The target is a DUF2513 domain-containing protein from Marinococcus, possibly one domain of it: MVMERDMESIRKLLIDLKEQKPGFSLTSKNEETDYYMYLLTDGGLIEATRHKTLSKQVTSYHNIKITFAGHDFIDVAEDDNIWNKTQEKAMEKGWSMSNIPLTVLTDLLKTTLYQHLSND

The starting binder is a nanobody: QVQLQESGGGLEQPGGSLRLSCATSGVISSINVIGWYRQAPGKQRELVATFILGALIYYADFVEGRFTISRDNAKNTVYLQMNGLRPEDTAVYYCHAKTYPPGSVERSHYWGQGTQVTVSS

Predicted complex (target, then binder):
Amino acid sequence: MVMERDMESIRKLLIDLKEQKPGFSLTSKNEETDYYMYLLTDGGLIEATRHKTLSKQVTSYHNIKITFAGHDFIDVAEDDNIWNKTQEKAMEKGWSMSNIPLTVLTDLLKTTLYQHLSND
Amino acid sequence: QVQLQESGGGLEQPGGSLRLSCATSGVISSINVIGWYRQAPGKQRELVATFILGALIYYADFVEGRFTISRDNAKNTVYLQMNGLRPEDTAVYYCHAKTYPPGSVERSHYWGQGTQVTVSS
């Protein structure tokens, strides 16, 4: 399995996490899902306290919160039209959704929304 | 479309155990979120435990380590092992699945018919 960024999975994961009350906890026994939790945390979209138990190879995430930037991301990423337009813009700039940095994607989402609202 | 069928409910004494099963009509690995809700009489339906992105596990605070969610992908079945049962756990337990269409985050929700769990006092 290739550890690539899959921004569709990031989009869906964030939406699913938002449905939980702030401060919730999760556990994981899967390296792929741990990678996505890392991307969200490193990208500043969530905050969490991470613990890994080596003997059981279980990772737990505590006190999970969506950050202000994470909510802004979700609010735009929930619109399929804005999302699809953002993918088109990323491709025009030489990015794919599998290699685009999360911070660059976030900025493109904001730009796409602003242009959409301006062209009404 | 996903069809869900719960089984394994029943009557138990406090401190007892039950194992709930949820059989799915589709390939369980293609379901984004699958897990268990419960609804007691006069209360709103509440999340008990669920898988997110196929491998992240959420437990509600009231579970307090007593319940364990698991899955068998070969059997397309999700389980809820319920230990240390209390009268407060008395409810109808529902299997729930959430899917996303390809390329969209417009959610589809699927529910089973529910299975009654009753914990006597």

The site combines target helices, which carry L13, D16, E19, T33, Y36, M37, E78 and D80, with a strand from L26 to S28 and its flanking loops. The nanobody's CDR2 lies along that strand and the nearby nonpolar side chains, while CDR3 meets a charged helical surface. Numbering is sequential along each chain.

Every structure and outcome here is computed, and none is measured in a laboratory. Each variant is compared with its parent, the best design so far, and all mutations are in the binder.

What does R107W do, given that this CDR3 arginine forms a salt bridge with target E19? Computed binding goes down sharply, and the starting design remains the parent. The variant has no reliable pose to inspect, so either the lost charge or the bulky ring could be responsible.

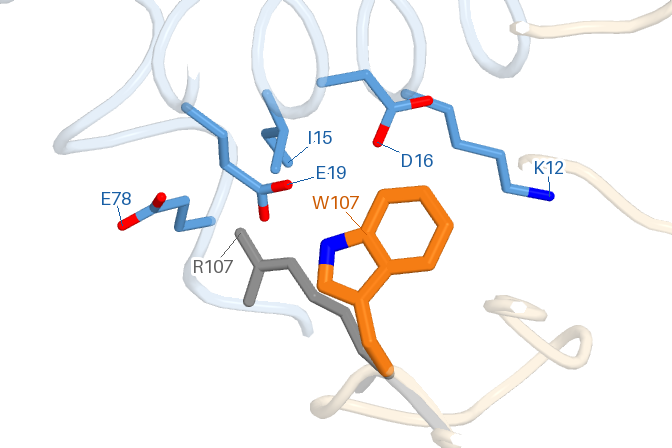
R107W is laid onto the parent's pose, with the old side chain gray, the new one orange and target residues, including I15, E19 and E78, blue. These views use one predicted model apiece and draw its polar contacts as dashes; the text counts only contacts that most of the models share.

How about Y58R, where a CDR2 tyrosine rests against target F24 and L26? This variant ranks higher and becomes the parent. Arginine keeps both neighbors and hydrogen bonds to target Q20, which binder I52 now touches too. Reaching Q20 while still covering the nonpolar patch may be what helps.

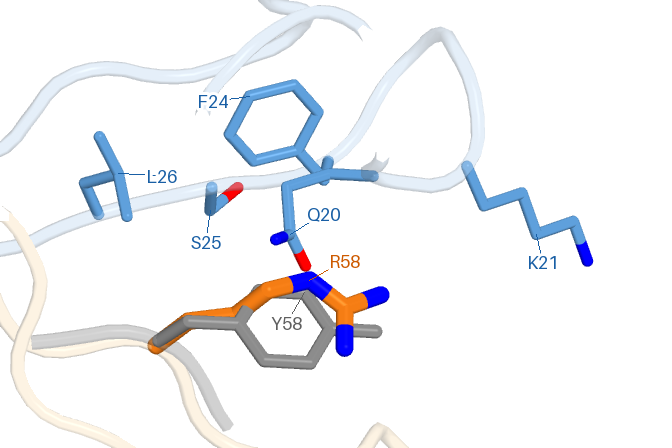
Y58R is shown with target Q20, F24 and L26.

What if R58V shortens that arginine, with its contacts to target Q20, F24 and L26, while S104N replaces a CDR3 serine hydrogen bonded to target D80? Predicted binding is essentially unchanged, and neither mutation is kept. Valine touches only F24, and asparagine meets D80 without the hydrogen bond. Shifts elsewhere, including a new backbone hydrogen bond between binder A55 and target K29, may compensate.

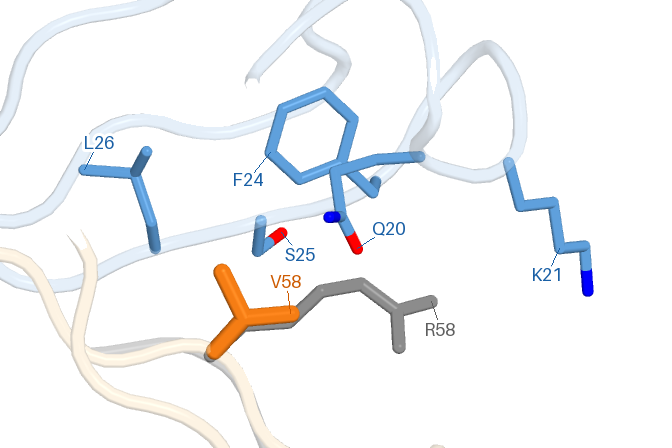
R58V appears beside target Q20, F24 and L26.

Binder L56, in CDR2, nestles against target L26, T33 and M37, so what follows from L56T? The variant scores far below the parent and is dropped. No dependable complex emerges, but threonine is shorter and more polar, and probably cannot fill this largely nonpolar space as leucine does.

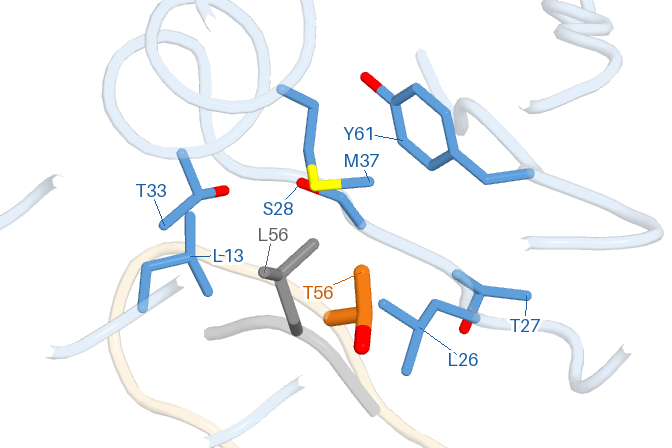
L56T is overlaid on the parent's pose among target L13, L26, T33 and M37.

Suppose R58Y replaces the arginine bonded to target Q20, and R107E reverses a charge now paired with target E19 and E78: where does that leave the design? It ranks about level, and the parent stays. Tyrosine lies against F24 and L26 without the Q20 bond, and glutamate sits near the like charge of E19. The contacts do not explain why undoing an earlier gain and losing salt bridges costs so little.

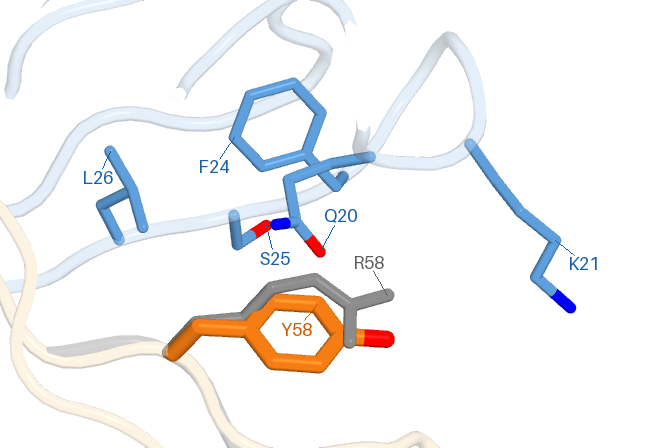
R58Y is drawn with target Q20, F24 and L26.

What comes of pairing A55S, at a CDR2 alanine touching target N30, with K98R, at a CDR3 lysine that forms salt bridges with target D16 and E19? Predicted binding is greatly reduced, and both are discarded. The binder cannot be placed with confidence. The added hydroxyl or the broader charged group may fit poorly, but their effects cannot be separated.

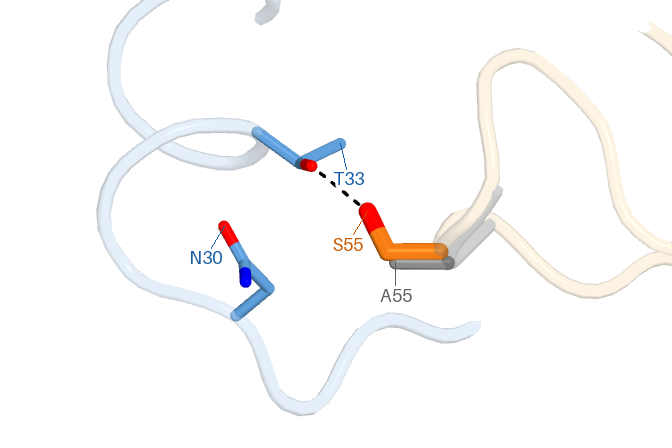
A55S is shown near target N30 and T33.

What happens when S104Y puts an aromatic ring in place of the serine bonded to target D80? The variant ranks far lower, with no trustworthy pose, so serine stays. Tyrosine also has a hydroxyl, but holds it much farther from the backbone, and the ring may crowd this spot.

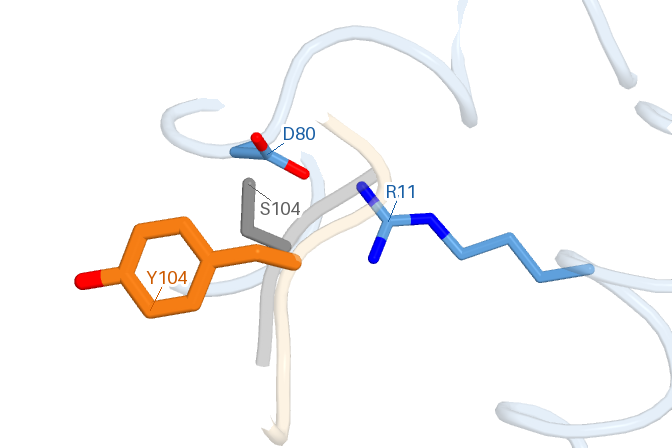
S104Y appears with target R11 and D80.

How does L53M fare, where a CDR2 leucine contacts target L13, T33 and Y36? Computed binding goes up, and M53 joins R58 in the parent. Methionine touches the same residues, while binder V33 gains contact with target D16. Perhaps the flexible, unbranched chain settles more comfortably on this surface, though the contacts alone do not show it.

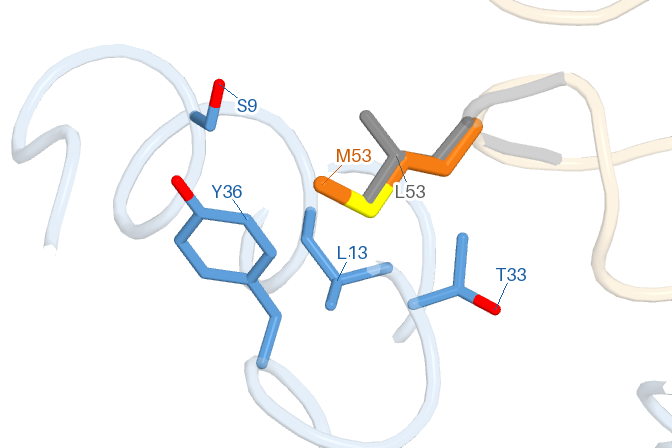
L53M is drawn among target L13, T33 and Y36.

And what of R58I, at the arginine touching target Q20, F24 and L26, together with P101G, at a CDR3 proline with no lasting target contact? The pair scores above the parent, and both are carried forward. Isoleucine covers Q20, F24 and L26 without a hydrogen bond, and glycine likewise has no stable partner. CDR2 contacts shift: binder A55 trades target N30 for a backbone bond with K29, and binder L56 gains target L13 and S28. Nonpolar packing, a more flexible CDR3 or both could account for the gain.

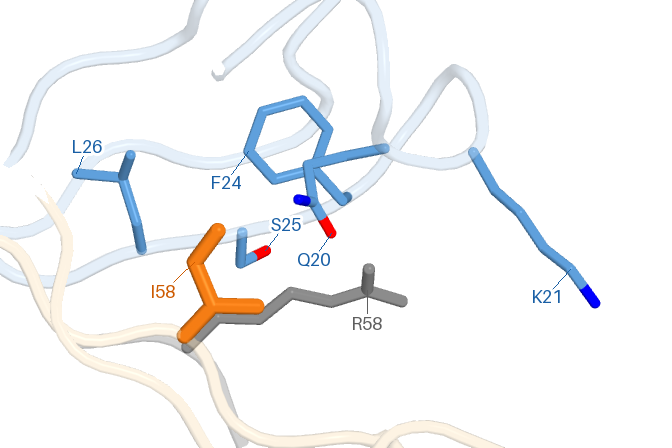
R58I is shown beside target Q20, F24 and L26.

Binder L56 now touches target L13, S28, T33 and M37, while binder I57 pairs backbones with target T27 and leans on K29, so what do L56F and I57Y do together? Predicted binding is reduced, and the parent stands. The contacts all persist, and phenylalanine even adds target L26, so they offer no clear explanation. One ring or both may be an awkward fit.

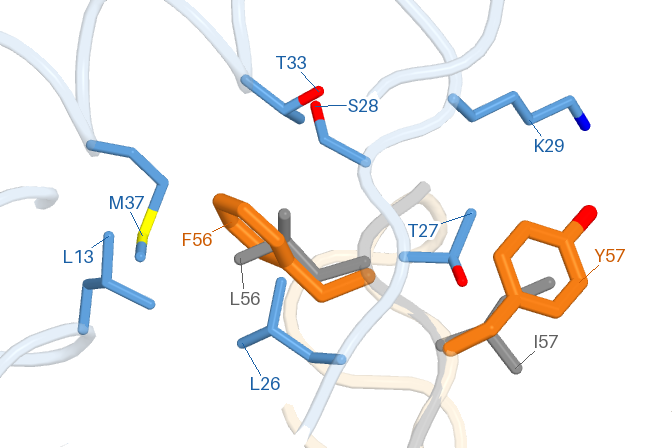
L56F and I57Y appear with target L13, L26, T27, K29, T33 and M37.

What if I52P changes a CDR2 isoleucine resting on target D16, while L56E changes the leucine against target L13, S28, T33 and M37? Computed binding goes down steeply, leaving no convincing pose, and neither is retained. Proline could distort the loop, and burying glutamate among nonpolar groups is usually costly, so either might suffice.

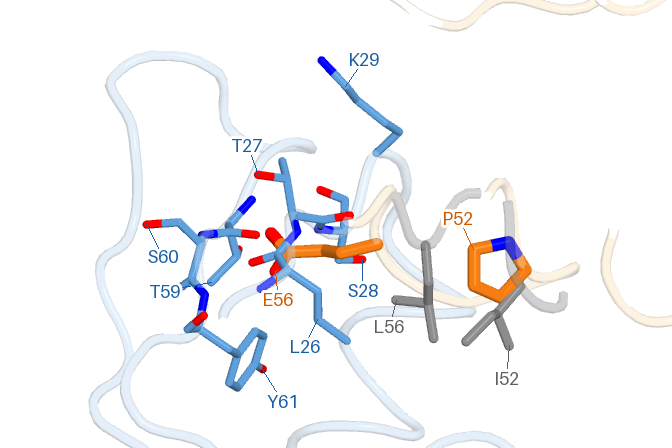
L56E and I52P are laid onto the parent's pose near target L26, T27, S28 and Y61.

Where does M53L land, returning leucine in place of the methionine that touches target L13 and Y36? It ranks about the same, and M53 is kept. Leucine holds both contacts and adds target T33. Methionine's earlier advantage therefore seems to depend on the rest of the binder, which has since changed.

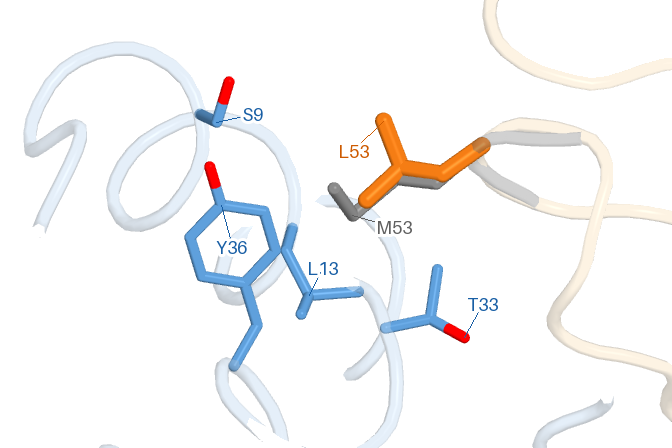
M53L is shown among target L13, T33 and Y36.

In CDR3, Y100 lies against target K12 and hydrogen bonds to D16, and S104 bonds to target D80, so what is the effect of Y100F with S104Q? The variant ranks lower and is set aside. Both new side chains stay against their neighbors but lose the hydrogen bonds. Binder K98 also loses its salt bridge to D16, while binder R107 swaps target E78 for D16. A disturbed polar network is a plausible cause, though neither mutation can be singled out.

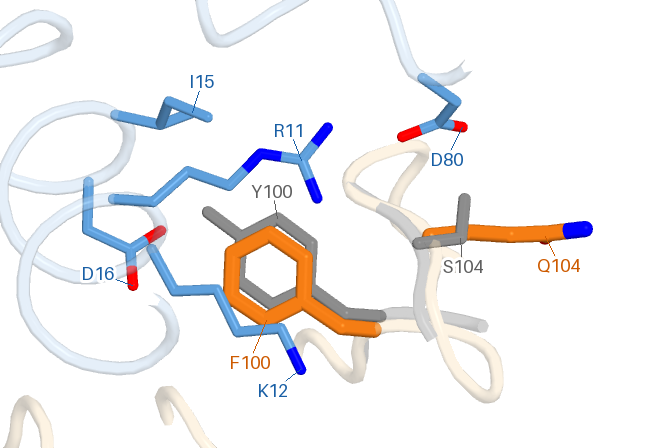
Y100F and S104Q are drawn with target K12, D16 and D80.

How does the design respond to R107V, which removes the arginine paired with target E19 and E78? Predicted binding is about unchanged, and the parent keeps arginine. Valine makes no persistent contact, so those salt bridges appear dispensable. This suggests that tryptophan's trouble lies in its bulk.

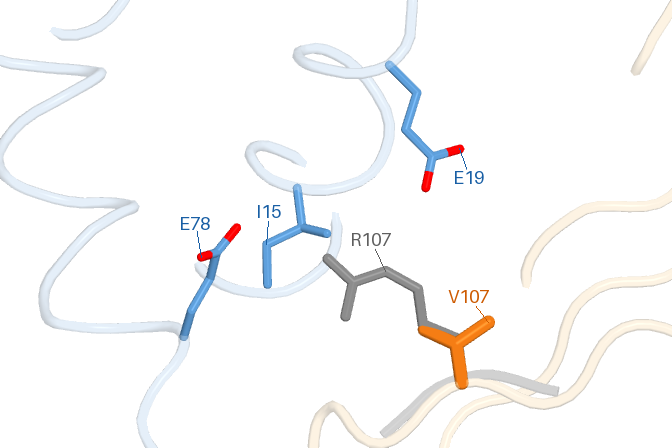
R107V appears near target I15, E19 and E78.

What about L56S, which puts a small polar residue where leucine meets target L13, S28, T33 and M37? It scores below the parent and is not adopted. Serine hydrogen bonds to T33 and the backbone of target K29, but gives up L13, S28 and M37, and nearby CDR2 contacts rearrange. The new polar bonds apparently do not repay the lost nonpolar packing.

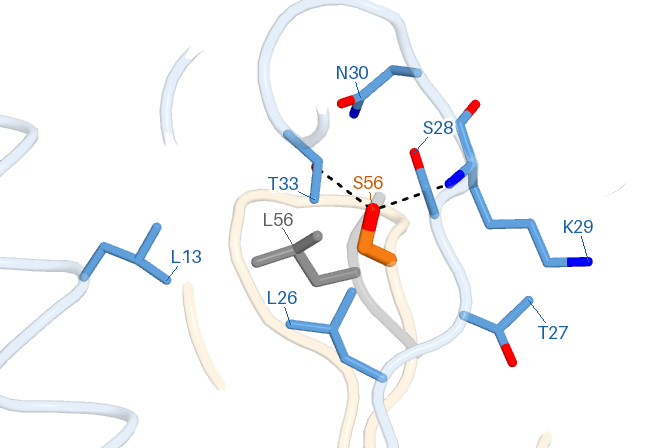
L56S is shown with target L13, S28, K29 and T33.

What does R107E do on its own, at the arginine bridging target E19 and E78? Computed binding holds roughly steady, and the parent is retained. Glutamate again sits close to the negative E19. As with valine, the result suggests that charge at this position matters little.

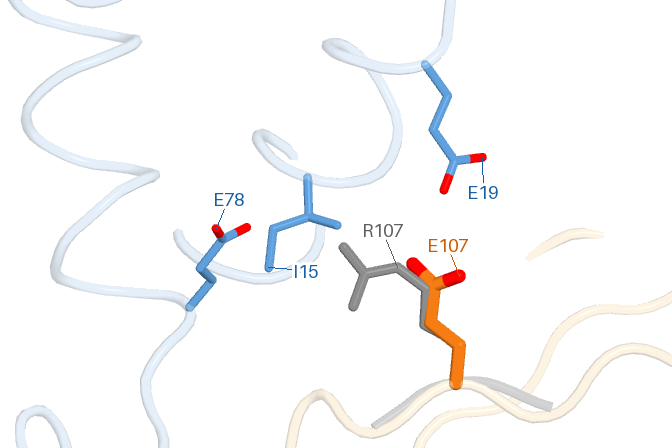
R107E is drawn beside target I15, E19 and E78.

The best design overall carries L53M, Y58I and P101G, has a confidently predicted interface and ranks far higher than the start: QVQLQESGGGLEQPGGSLRLSCATSGVISSINVIGWYRQAPGKQRELVATFIMGALIIYADFVEGRFTISRDNAKNTVYLQMNGLRPEDTAVYYCHAKTYGPGSVERSHYWGQGTQVTVSS

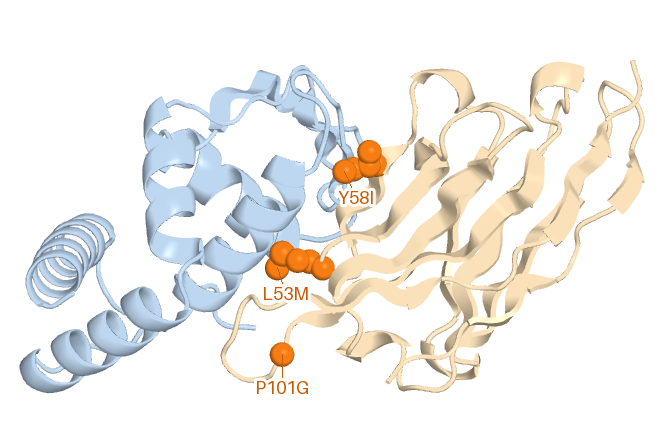
The whole final complex shows the target in pale blue and the binder in pale orange, with side chains that differ from the start as orange spheres.

What, then, does this target want from a binder? The predictions favor a CDR2 that pairs its backbone with target T27 and K29, through binder I57 and A55, and presents medium-sized nonpolar side chains. Leucine at binder position 56 is the clearest preference, since every variant that replaces it ranks lower. Methionine or leucine suits position 53, against target L13 and Y36. Position 58 is more tolerant, with isoleucine covering target Q20, F24 and L26 in the best design.

In CDR3, the predictions favor keeping K98 and Y100 against target D16, although the evidence for each comes from paired mutations, and a small polar residue at 104 beside target D80. Position 107 accepts arginine, valine or glutamate. The changes to avoid are small polar residues at 56 and large rings at 104 or 107, while a charge or ring at 56 and proline at 52 remain suspect.